Student: The target is the CRISPR-associated protein Cse2, from Gammaproteobacteria.

Target sequence: MKTYHIINENDQKALKTWHKSLQDNRGERARLRRVSNSDDVLLTSAFAGFLQQMPGYWGVAPDATGIGFSDAAMVAAVLARVKDASPEQSFATSLAKPKEKGGKVPMSELRFQQLQKSRTEQEFFTRLCRAVDLLGGKVNILSLADSILHWLREFRFAPASRPQDRLAVRWASDYYAAFKD

Starting nanobody sequence: QVQLVETGGGLVQAGGSLRLSCAASGRTSRILIMAWFRQAPGTEREFVALISRRGYTYYADSVKGRFVISRDNDKNMAYLQMNSLKSEDTAIYYCGAIEKIDYDLLISTEGYDYWGQGTQVTVSS

Predicted structure:
């Protein structure tokens, strides 16, 4: 089973290490968390610190096949809102599962569909940050980072040719399967 | 099938401008990316610019700021506005199109499903 579409093992290790380091860098976390636009982080020392900890190809000058500055900025800004990096289930699964048995589904089906159908990168960023808040900051950061990068590629270029490789299909599969529990 | 036909090539003096057009015909509804590549004598075909259906553009460093790619989805056309031309821009320019996208091959010839016959651009000093 290939769990992640874009992030490799080096990316995964770096993201986990960086996110854990935010516990000791509360000022950096706060600066990344308070932006209302992911591009606002580009000029911060907190973002420079993020790039320093990531593999060298993150944030390299724009490359259609790479992870550019704006990609990295959205990953850093959204993941900084995660308080508890829980690896147990995918991001989309978490949106459908109540925190406790019999509880409220964190993100309604309508809001989930709106998130997938975001019409701008800014709208996607705003809705993602709200989704992390609805989950109480307990999120699989690797699934979230991979989903962000995947969404941006599909948004800018096109959905993957095979349906099973499309983010919307993978997210819907996870979200609706979780209801059966 | 898709056919691509380039037009607009020609001879131009250094510092001048030229506009290339690429007309797509056939089963064009599935074209996701259109791009320009070029090939100078004795070299391999190299990436110049691409544009997605949504209008996202990406340029080779050598042309950034001088060339502008654009696209008319309703007319199935792609355009390359070439400004501030230099002698090193002399090449055969090829239009390419992607129907089956592989994100790792967007700037490689191997990622393109269709090619035009090319149009010559010659920049004189």
């Amino acid at each position: 089973m290939k769990t992640y579409h874009i992030i490799n093992e080096n990316d995964q290790k770096a993201l986990k290490t960086w996110h854990k380091s935010l516990q000791d860098n509360r000022g950096e976390r706060a600066r990344l968390r308070r932006v209302s636009n992911s591009d606002d982080v580009l000029l911060t020392s907190a973002f420079a610190g993020f790039l320093q900890q990531m593999p060298g190809y993150w944030g390299v000058a724009p490359d259609a096949t790479g992870i550019g500055f704006s990609d990295a900025a959205m990953v850093a800004a959204v993941l900084a809102r995660v308080k508890d990096a829980s690896p147990e289930q995918s991001f989309a699964t978490s949106l459908a599962k109540p925190k406790e048995k019999g509880g409220k589904v964190p993100m309604s089906e309508l809001r989930f569909q709106q998130l997938q159908k975001s019409r701008t990168e800014q709208e996607f960023f705003t809705r993602l940050c709200r989704a992390v808040d609805l989950l109480g900051g307990k999120v699989n950061i690797l699934s979230l980072a991979d989903s962000i990068l995947h969404w941006l590629r599909e948004f800018r270029f096109a959905p993957a040719s095979r349906p099973q490789d499309r983010l919307a299909v993978r997210w819907a599969s996870d979200y609706y399967a979780a209801f059966k529990d | 099938q898709v056919q691509l036909v380039e037009t607009g090539g020609g001879l131009v003096q250094a510092g001048g401008s030229l506009r290339l057009s690429c007309a797509a015909s056939g089963r064009t509804s599935r074209i996701l990316i259109m791009a320009w590549f070029r090939q100078a004598p004795g070299t391999e075909r190299e990436f110049v610019a691409l544009i997605s259906r949504r209008g996202y553009t990406y340029y080779a460093d050598s042309v950034k700021g001088r060339f502008v790619i654009s696209r008319d989805n309703d007319k199935n056309m792609a355009y390359l506005q070439m400004n501030s031309l230099k002698s090193e821009d002399t090449a055969i320019y090829y239009c390419g199109a992607i129907e089956k996208i592989d994100y790792d091959l967007l700037i490689s010839t191997e990622g393109y499903d269709y090619w035009g016959q090319g149009t010559q651009v010659t920049v004189s000093s």

Tutor: The structures are computed, and every effect on binding described here comes from a calculation on the modelled interface rather than from an experiment.

Student: Numbering straight along each chain, what happens with serine in place of the nanobody's Leu106?

Tutor: Predicted binding is much weaker. Leu106, in CDR3, rests against the target's Ala64 and Phe157, and with serine there is no reliable model of the complex. A small polar side chain probably cannot cover that nonpolar patch. Leucine stays.

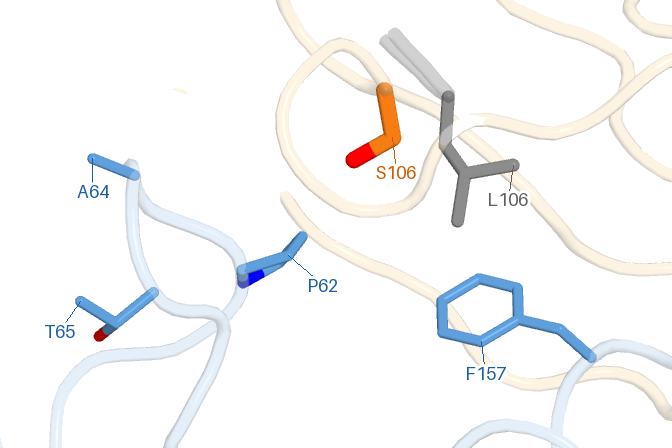
Serine in place of Leu106 near the target's Pro62, Ala64, Thr65 and Phe157, with the old side chain gray, the new one orange and target residues blue. Dashes in these pictures mark polar contacts in a single prediction; the text counts only contacts that most of the models share.

Student: And phenylalanine in place of Leu106?

Tutor: Predicted affinity increases, making this the best design so far. The ring keeps contact with the target's Ala64 and Phe157 and also reaches Thr65, so broader nonpolar coverage may explain the gain. Elsewhere, the binder's Ile33 loses contact with Phe157, and the hydrogen bond from its Ile101 to the target's Ser161 now runs backbone to backbone.

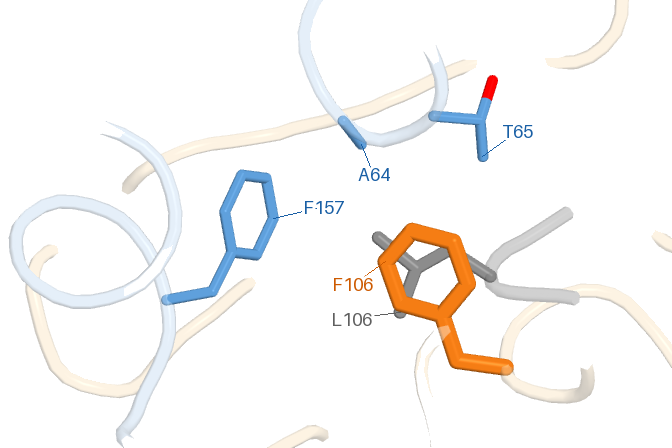
Phenylalanine in place of Leu106, with the target's Ala64, Thr65 and Phe157.

Student: What does proline in place of Thr57 do?

Tutor: It ranks higher and is carried forward with Phe106. Neither residue at this CDR2 position has a lasting contact with the target, so contacts do not explain the result. Proline restricts the backbone and might hold the loop in a useful shape.

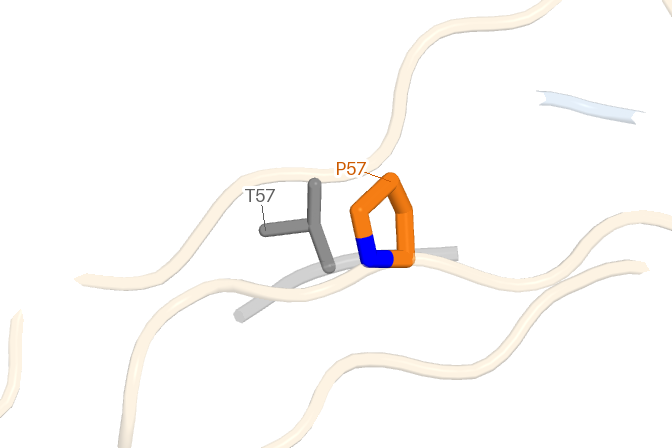
Proline in place of Thr57, with no target residue near enough to be drawn.

Student: The next round combines threonine in place of Ile33, glycine in place of Arg54, glutamate in place of Pro57 and serine in place of Tyr59. How does it fare?

Tutor: The set is predicted to be very damaging and is dropped. In the best design so far, Ile33 in CDR1 lies against the target's Phe157. Arg54 in CDR2 leans on the target's Phe155 and Arg156 and hydrogen-bonds to the Phe155 backbone. Pro57 and Tyr59 make no persistent contact. The variant has no dependable pose, and although lost packing and a looser loop are plausible causes, no single substitution can be blamed.

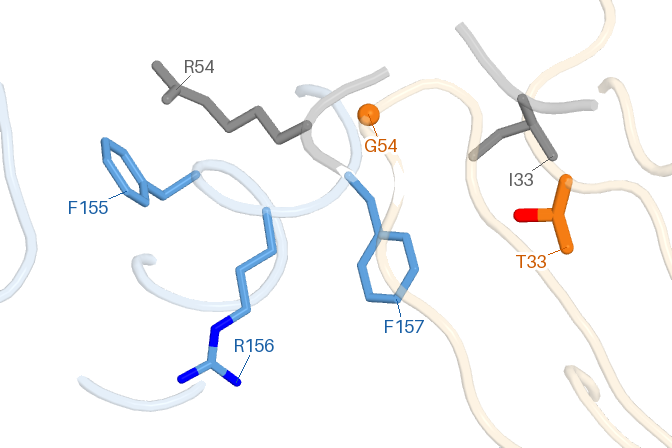
Glycine in place of Arg54 and threonine in place of Ile33, with the target's Phe155, Arg156 and Phe157.

Student: What about histidine in place of Leu32?

Tutor: It is predicted to be tolerated, with about the same rank, so Leu32 remains. Both side chains sit against the target's Ala158, which suggests that this CDR1 contact does not depend on a strongly hydrophobic residue.

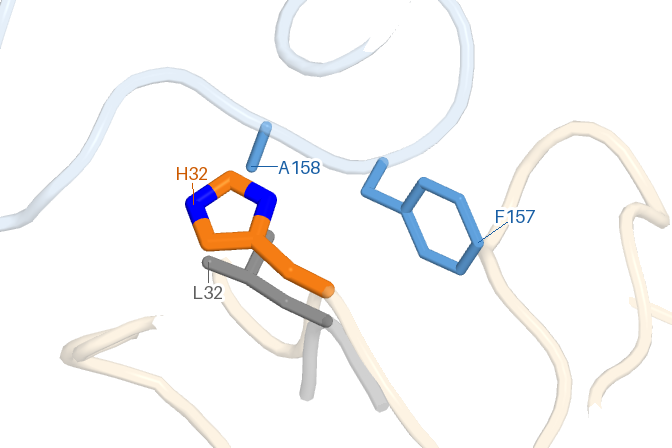
Histidine in place of Leu32, beside the target's Phe157 and Ala158.

Student: How does phenylalanine in place of Leu50 turn out?

Tutor: Predicted affinity decreases sharply, and leucine is kept. Leu50 in CDR2 touches the target's Phe157, while the new ring touches both Phe157 and Ala64. The binder's Phe106 also picks up contact with Phe157, and its Ile101 gains a backbone hydrogen bond to the target's Ser161. However, the binder's Tyr103 loses Phe157 and its Arg54 stops packing against Arg156. The extra bulk seems to disturb neighbours that matter more than the added contacts.

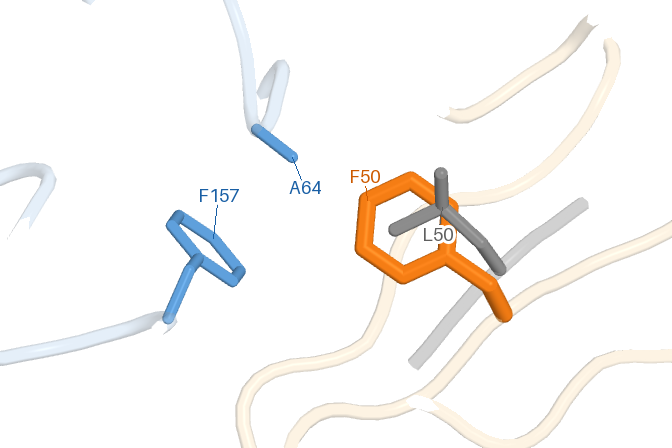
Phenylalanine in place of Leu50, with the target's Ala64 and Phe157.

Student: Suppose we take isoleucine in place of Leu32, phenylalanine in place of Ser52, threonine in place of Arg54 and alanine in place of Pro57.

Tutor: That design ranks far lower and is set aside. No convincing complex emerges to compare with the old one, where Leu32 meets the target's Ala158, Arg54 meets Phe155 and Arg156, and Pro57 stays clear. Ser52 in CDR2 sits against the target's Phe157 and hydrogen-bonds to the backbone of Arg156. A ring there could crowd the site, and threonine lacks arginine's reach, but these effects cannot be separated.

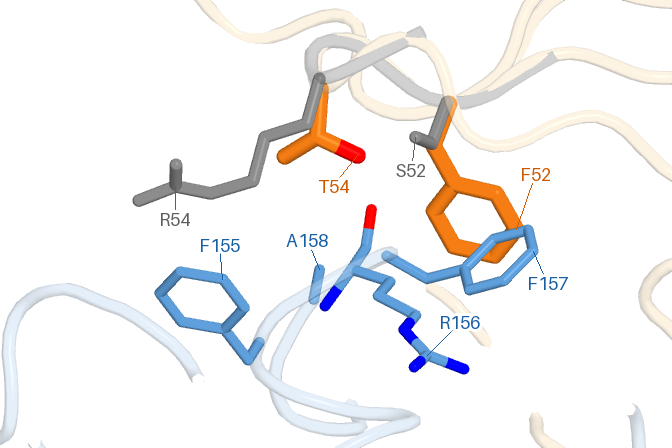
Threonine in place of Arg54 and phenylalanine in place of Ser52, laid onto the earlier design's pose near the target's Phe155, Arg156, Phe157 and Ala158.

Student: Does histidine in place of Lys100 change anything?

Tutor: Predicted binding is essentially unchanged, and lysine stays. Either residue at this CDR3 position only grazes the target's Ser161, so the side chain probably contributes little.

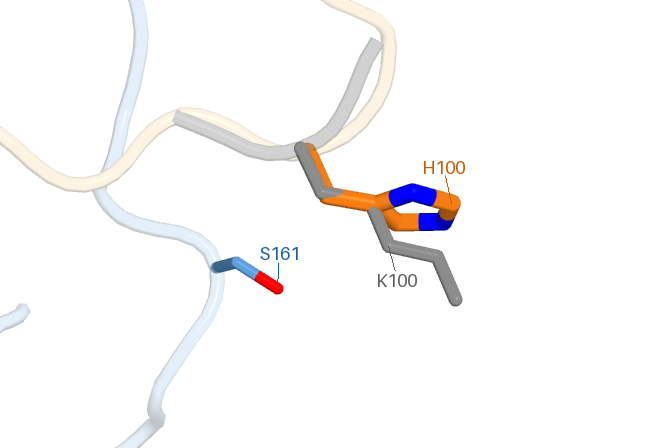
Histidine in place of Lys100, near the target's Ser161.

Student: And next door, proline in place of Ile101?

Tutor: This substitution is predicted to be highly damaging and is not kept. Ile101 packs against the target's Ala160, with its backbone hydrogen-bonded to that of Ser161. Proline still hydrogen-bonds to Ser161 but packs against Ala158 instead. The pose shifts, and the binder's Tyr103 comes away from the target's Phe157. The constrained backbone may stop CDR3 from lying properly along this target loop.

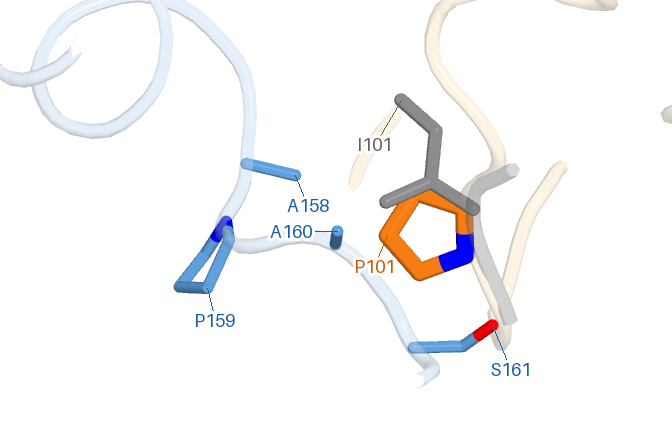
Proline in place of Ile101, alongside the target's Ala158, Pro159, Ala160 and Ser161.

Student: What comes of isoleucine in place of Pro57?

Tutor: Predicted binding is far weaker, so proline remains. Pro57 has no stable contact to lose, yet the isoleucine variant cannot be placed on the target with confidence. Contacts offer no explanation, though an effect on the shape of CDR2 would fit the results with threonine, proline and isoleucine.

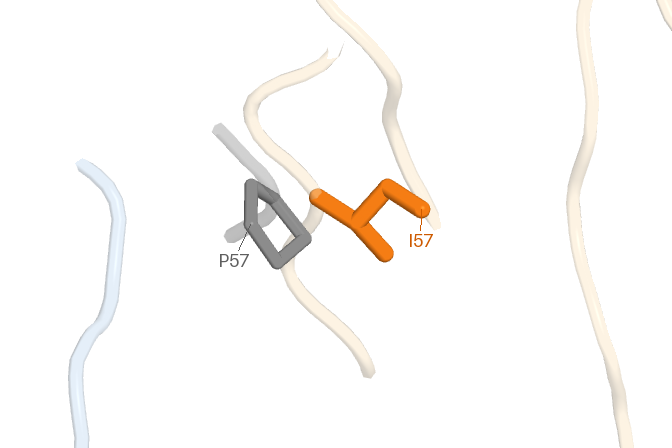
Isoleucine in place of Pro57, with no target residue within drawing range.

Student: What about phenylalanine in place of Ile33?

Tutor: It ranks much lower, and isoleucine stays. Both residues contact the target's Phe157, but with the ring present the binder's Tyr103 loses that partner. The binder's Ile101 also leaves the target's Ala160, despite gaining a backbone hydrogen bond to Ser161. As at position 50, a larger residue beside Phe157 appears to unsettle CDR3.

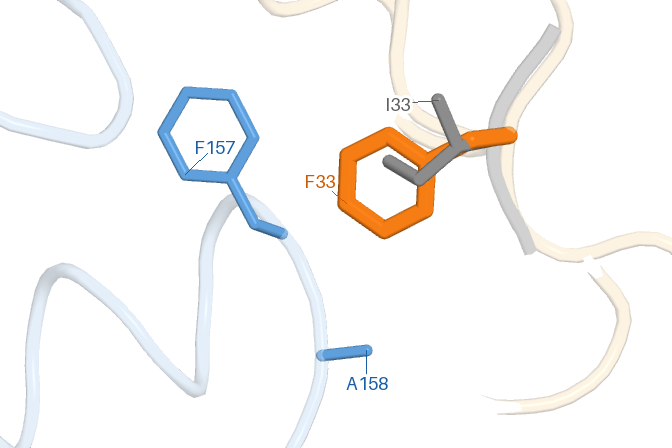
Phenylalanine in place of Ile33, with the target's Phe157 and Ala158.

Student: Now consider serine in place of Leu32, tyrosine in place of Leu50, threonine in place of Tyr59 and arginine in place of Tyr103.

Tutor: Predicted affinity decreases greatly, and none is adopted. Beforehand, Leu32 touches the target's Ala158, Leu50 touches Phe157, and Tyr59 has no regular partner. Tyr103 in CDR3 lies against the target's Arg153, Phe157 and Ala160 and hydrogen-bonds to the backbone of Ala158. Afterwards the pose is uncertain. Crowding at position 50 and the loss of the Tyr103 ring are both suspects, but this round isolates neither.

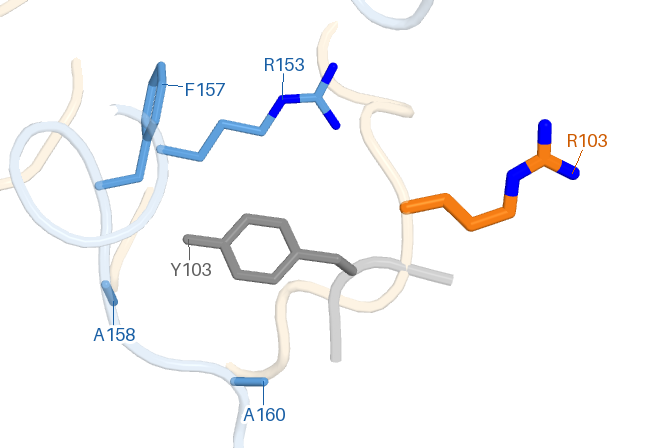
Arginine in place of Tyr103, with the target's Arg153, Phe157, Ala158 and Ala160.

Student: How about lysine in place of Arg54, tryptophan in place of Tyr56, phenylalanine in place of Tyr58 and arginine in place of Tyr103?

Tutor: Together they rank far lower, leaving the best design so far unchanged. Besides the contacts of Arg54 and Tyr103, they put others in CDR2 at risk. Tyr56 hydrogen-bonds to the target's Glu121 and packs against Arg156 and Phe157, while Tyr58 rests on Thr65. Several substitutions look conservative, but tryptophan lacks tyrosine's hydroxyl and lysine lacks arginine's flat, hydrogen-bonding tip. The modelled placement is unreliable, and the cause remains open.

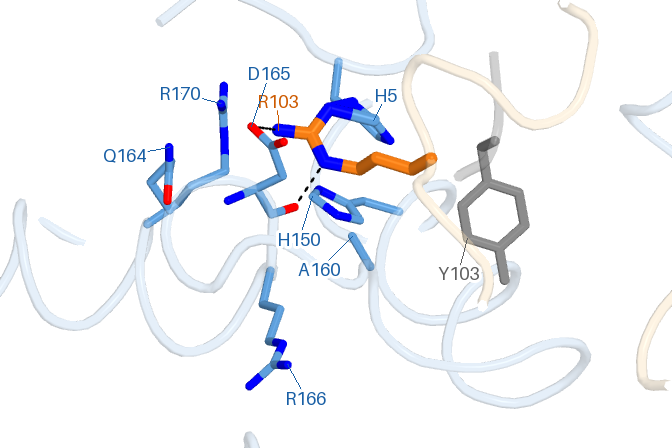
Arginine in place of Tyr103, with target residues including His150, Ala160, Asp165 and Arg166.

Student: What does threonine in place of Tyr58 do?

Tutor: Predicted binding is stronger, and Thr58 joins Pro57 and Phe106 in the best design so far. Where tyrosine rested on the target's Thr65, threonine packs against Asp63 and hydrogen-bonds to the backbone of Ala64. A short hydroxyl-bearing side chain seems to suit the exposed backbone of this loop.

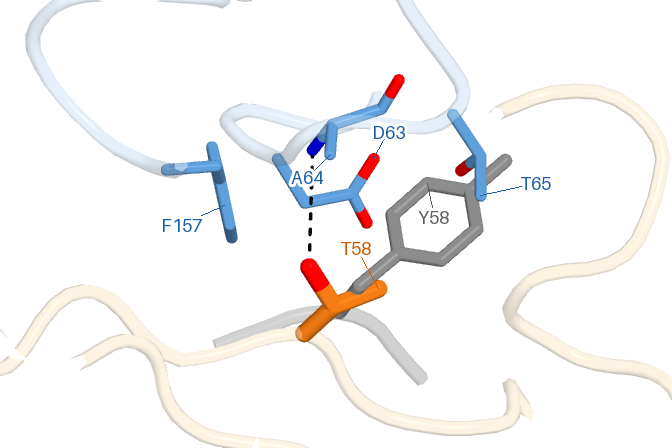
Threonine in place of Tyr58, with the target's Asp63, Ala64, Thr65 and Phe157.

Student: And tyrosine in place of Ser52?

Tutor: Predicted affinity decreases steeply, so serine is retained. Ser52 nestles against the target's Phe157 while hydrogen-bonding to the Arg156 backbone, whereas tyrosine yields no trustworthy pose. Both have a hydroxyl, but tyrosine carries it much farther out, on a ring that probably has no room here.

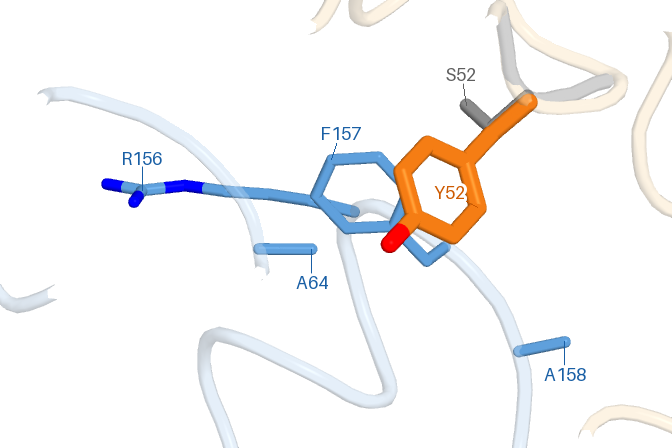
Tyrosine in place of Ser52, laid onto the earlier design's pose near the target's Ala64, Arg156, Phe157 and Ala158.

Student: What happens with histidine in place of Leu32, leucine in place of Phe106, leucine in place of Ile107 and valine in place of Thr109?

Tutor: The combination is predicted to be advantageous, and all four are carried forward. His32 keeps the contact with the target's Ala158. Phe106 was packing against Ala64 and Thr65, while Leu106 only brushes Ala64. Position 107 touches Thr65 with either residue, and position 109 has no consistent contact. The binder's Ile101 gains packing against Ala158, which may help, but the contacts do not clearly explain the gain. Histidine alone made no real difference earlier, and no one substitution can be credited.

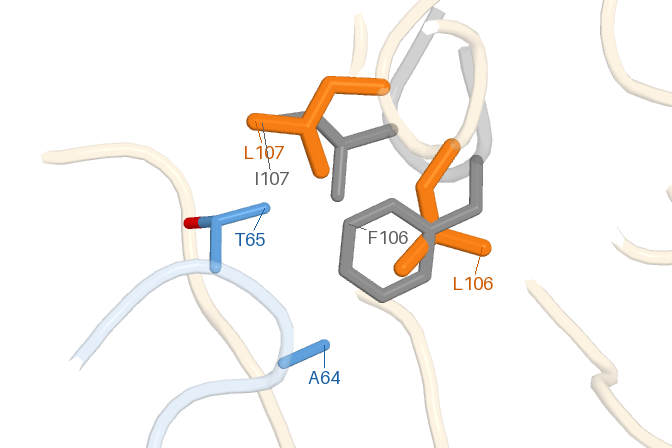
Leucine in place of Phe106 and leucine in place of Ile107, with the target's Ala64 and Thr65.

Student: What about arginine in place of Tyr103, on its own?

Tutor: Predicted binding is weaker, and tyrosine stays. Arginine still packs against the target's Arg153, but brings a positive charge close to it. It also gives up tyrosine's contacts with Phe157 and Ala160 and the hydrogen bond to the Ala158 backbone. The binder's Ile101 gains packing on the target's Pro159 and a backbone hydrogen bond to Ser161, apparently too little to offset the repulsion and lost contacts.

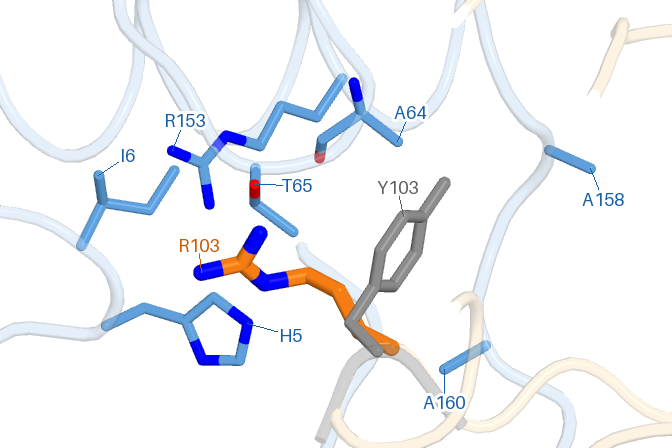
Arginine in place of Tyr103, with target residues including Arg153, Ala158 and Ala160.

Student: Which design comes out best overall?

Tutor: The one carrying His32, Pro57, Thr58, Leu107 and Val109, with position 106 back at its original leucine. It ranks far higher than the starting nanobody, and its interface is predicted with confidence.

Final sequence: QVQLVETGGGLVQAGGSLRLSCAASGRTSRIHIMAWFRQAPGTEREFVALISRRGYPTYADSVKGRFVISRDNDKNMAYLQMNSLKSEDTAIYYCGAIEKIDYDLLLSVEGYDYWGQGTQVTVSS

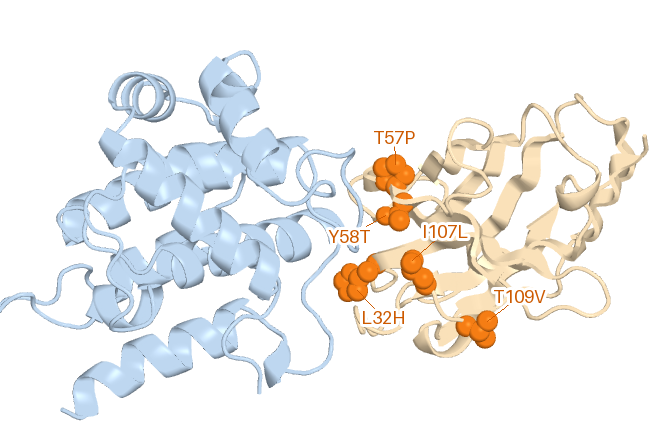
The whole final complex, with the target pale blue, the binder pale orange and side chains that differ from the start as orange spheres.

Student: So what does this target want from a binder?

Tutor: The predictions favor a close fit around the target's Phe157, supported by hydrogen bonds to the neighbouring backbone. On the binder, that means aliphatic residues at 33 and 50, a small serine at 52, and Tyr103 reaching Phe157 and the Ala158 backbone. Ile101 follows the target's loop from Ala158 to Ser161. Arg54 engages the target's Phe155 and Arg156, and Tyr56 bonds to Glu121, although neither binder residue is varied alone.

Toward the target's Asp63, Ala64 and Thr65, the predictions favor a short hydrogen-bonding residue at binder position 58 and nonpolar ones at 106 and 107. Proline is preferred at 57 despite making no steady contact, while 32 and 100 accept histidine. The things to avoid are aromatic bulk at 33, 50 or 52, isoleucine at 57, proline at 101, serine at 106, and a positive charge at 103 facing the target's Arg153.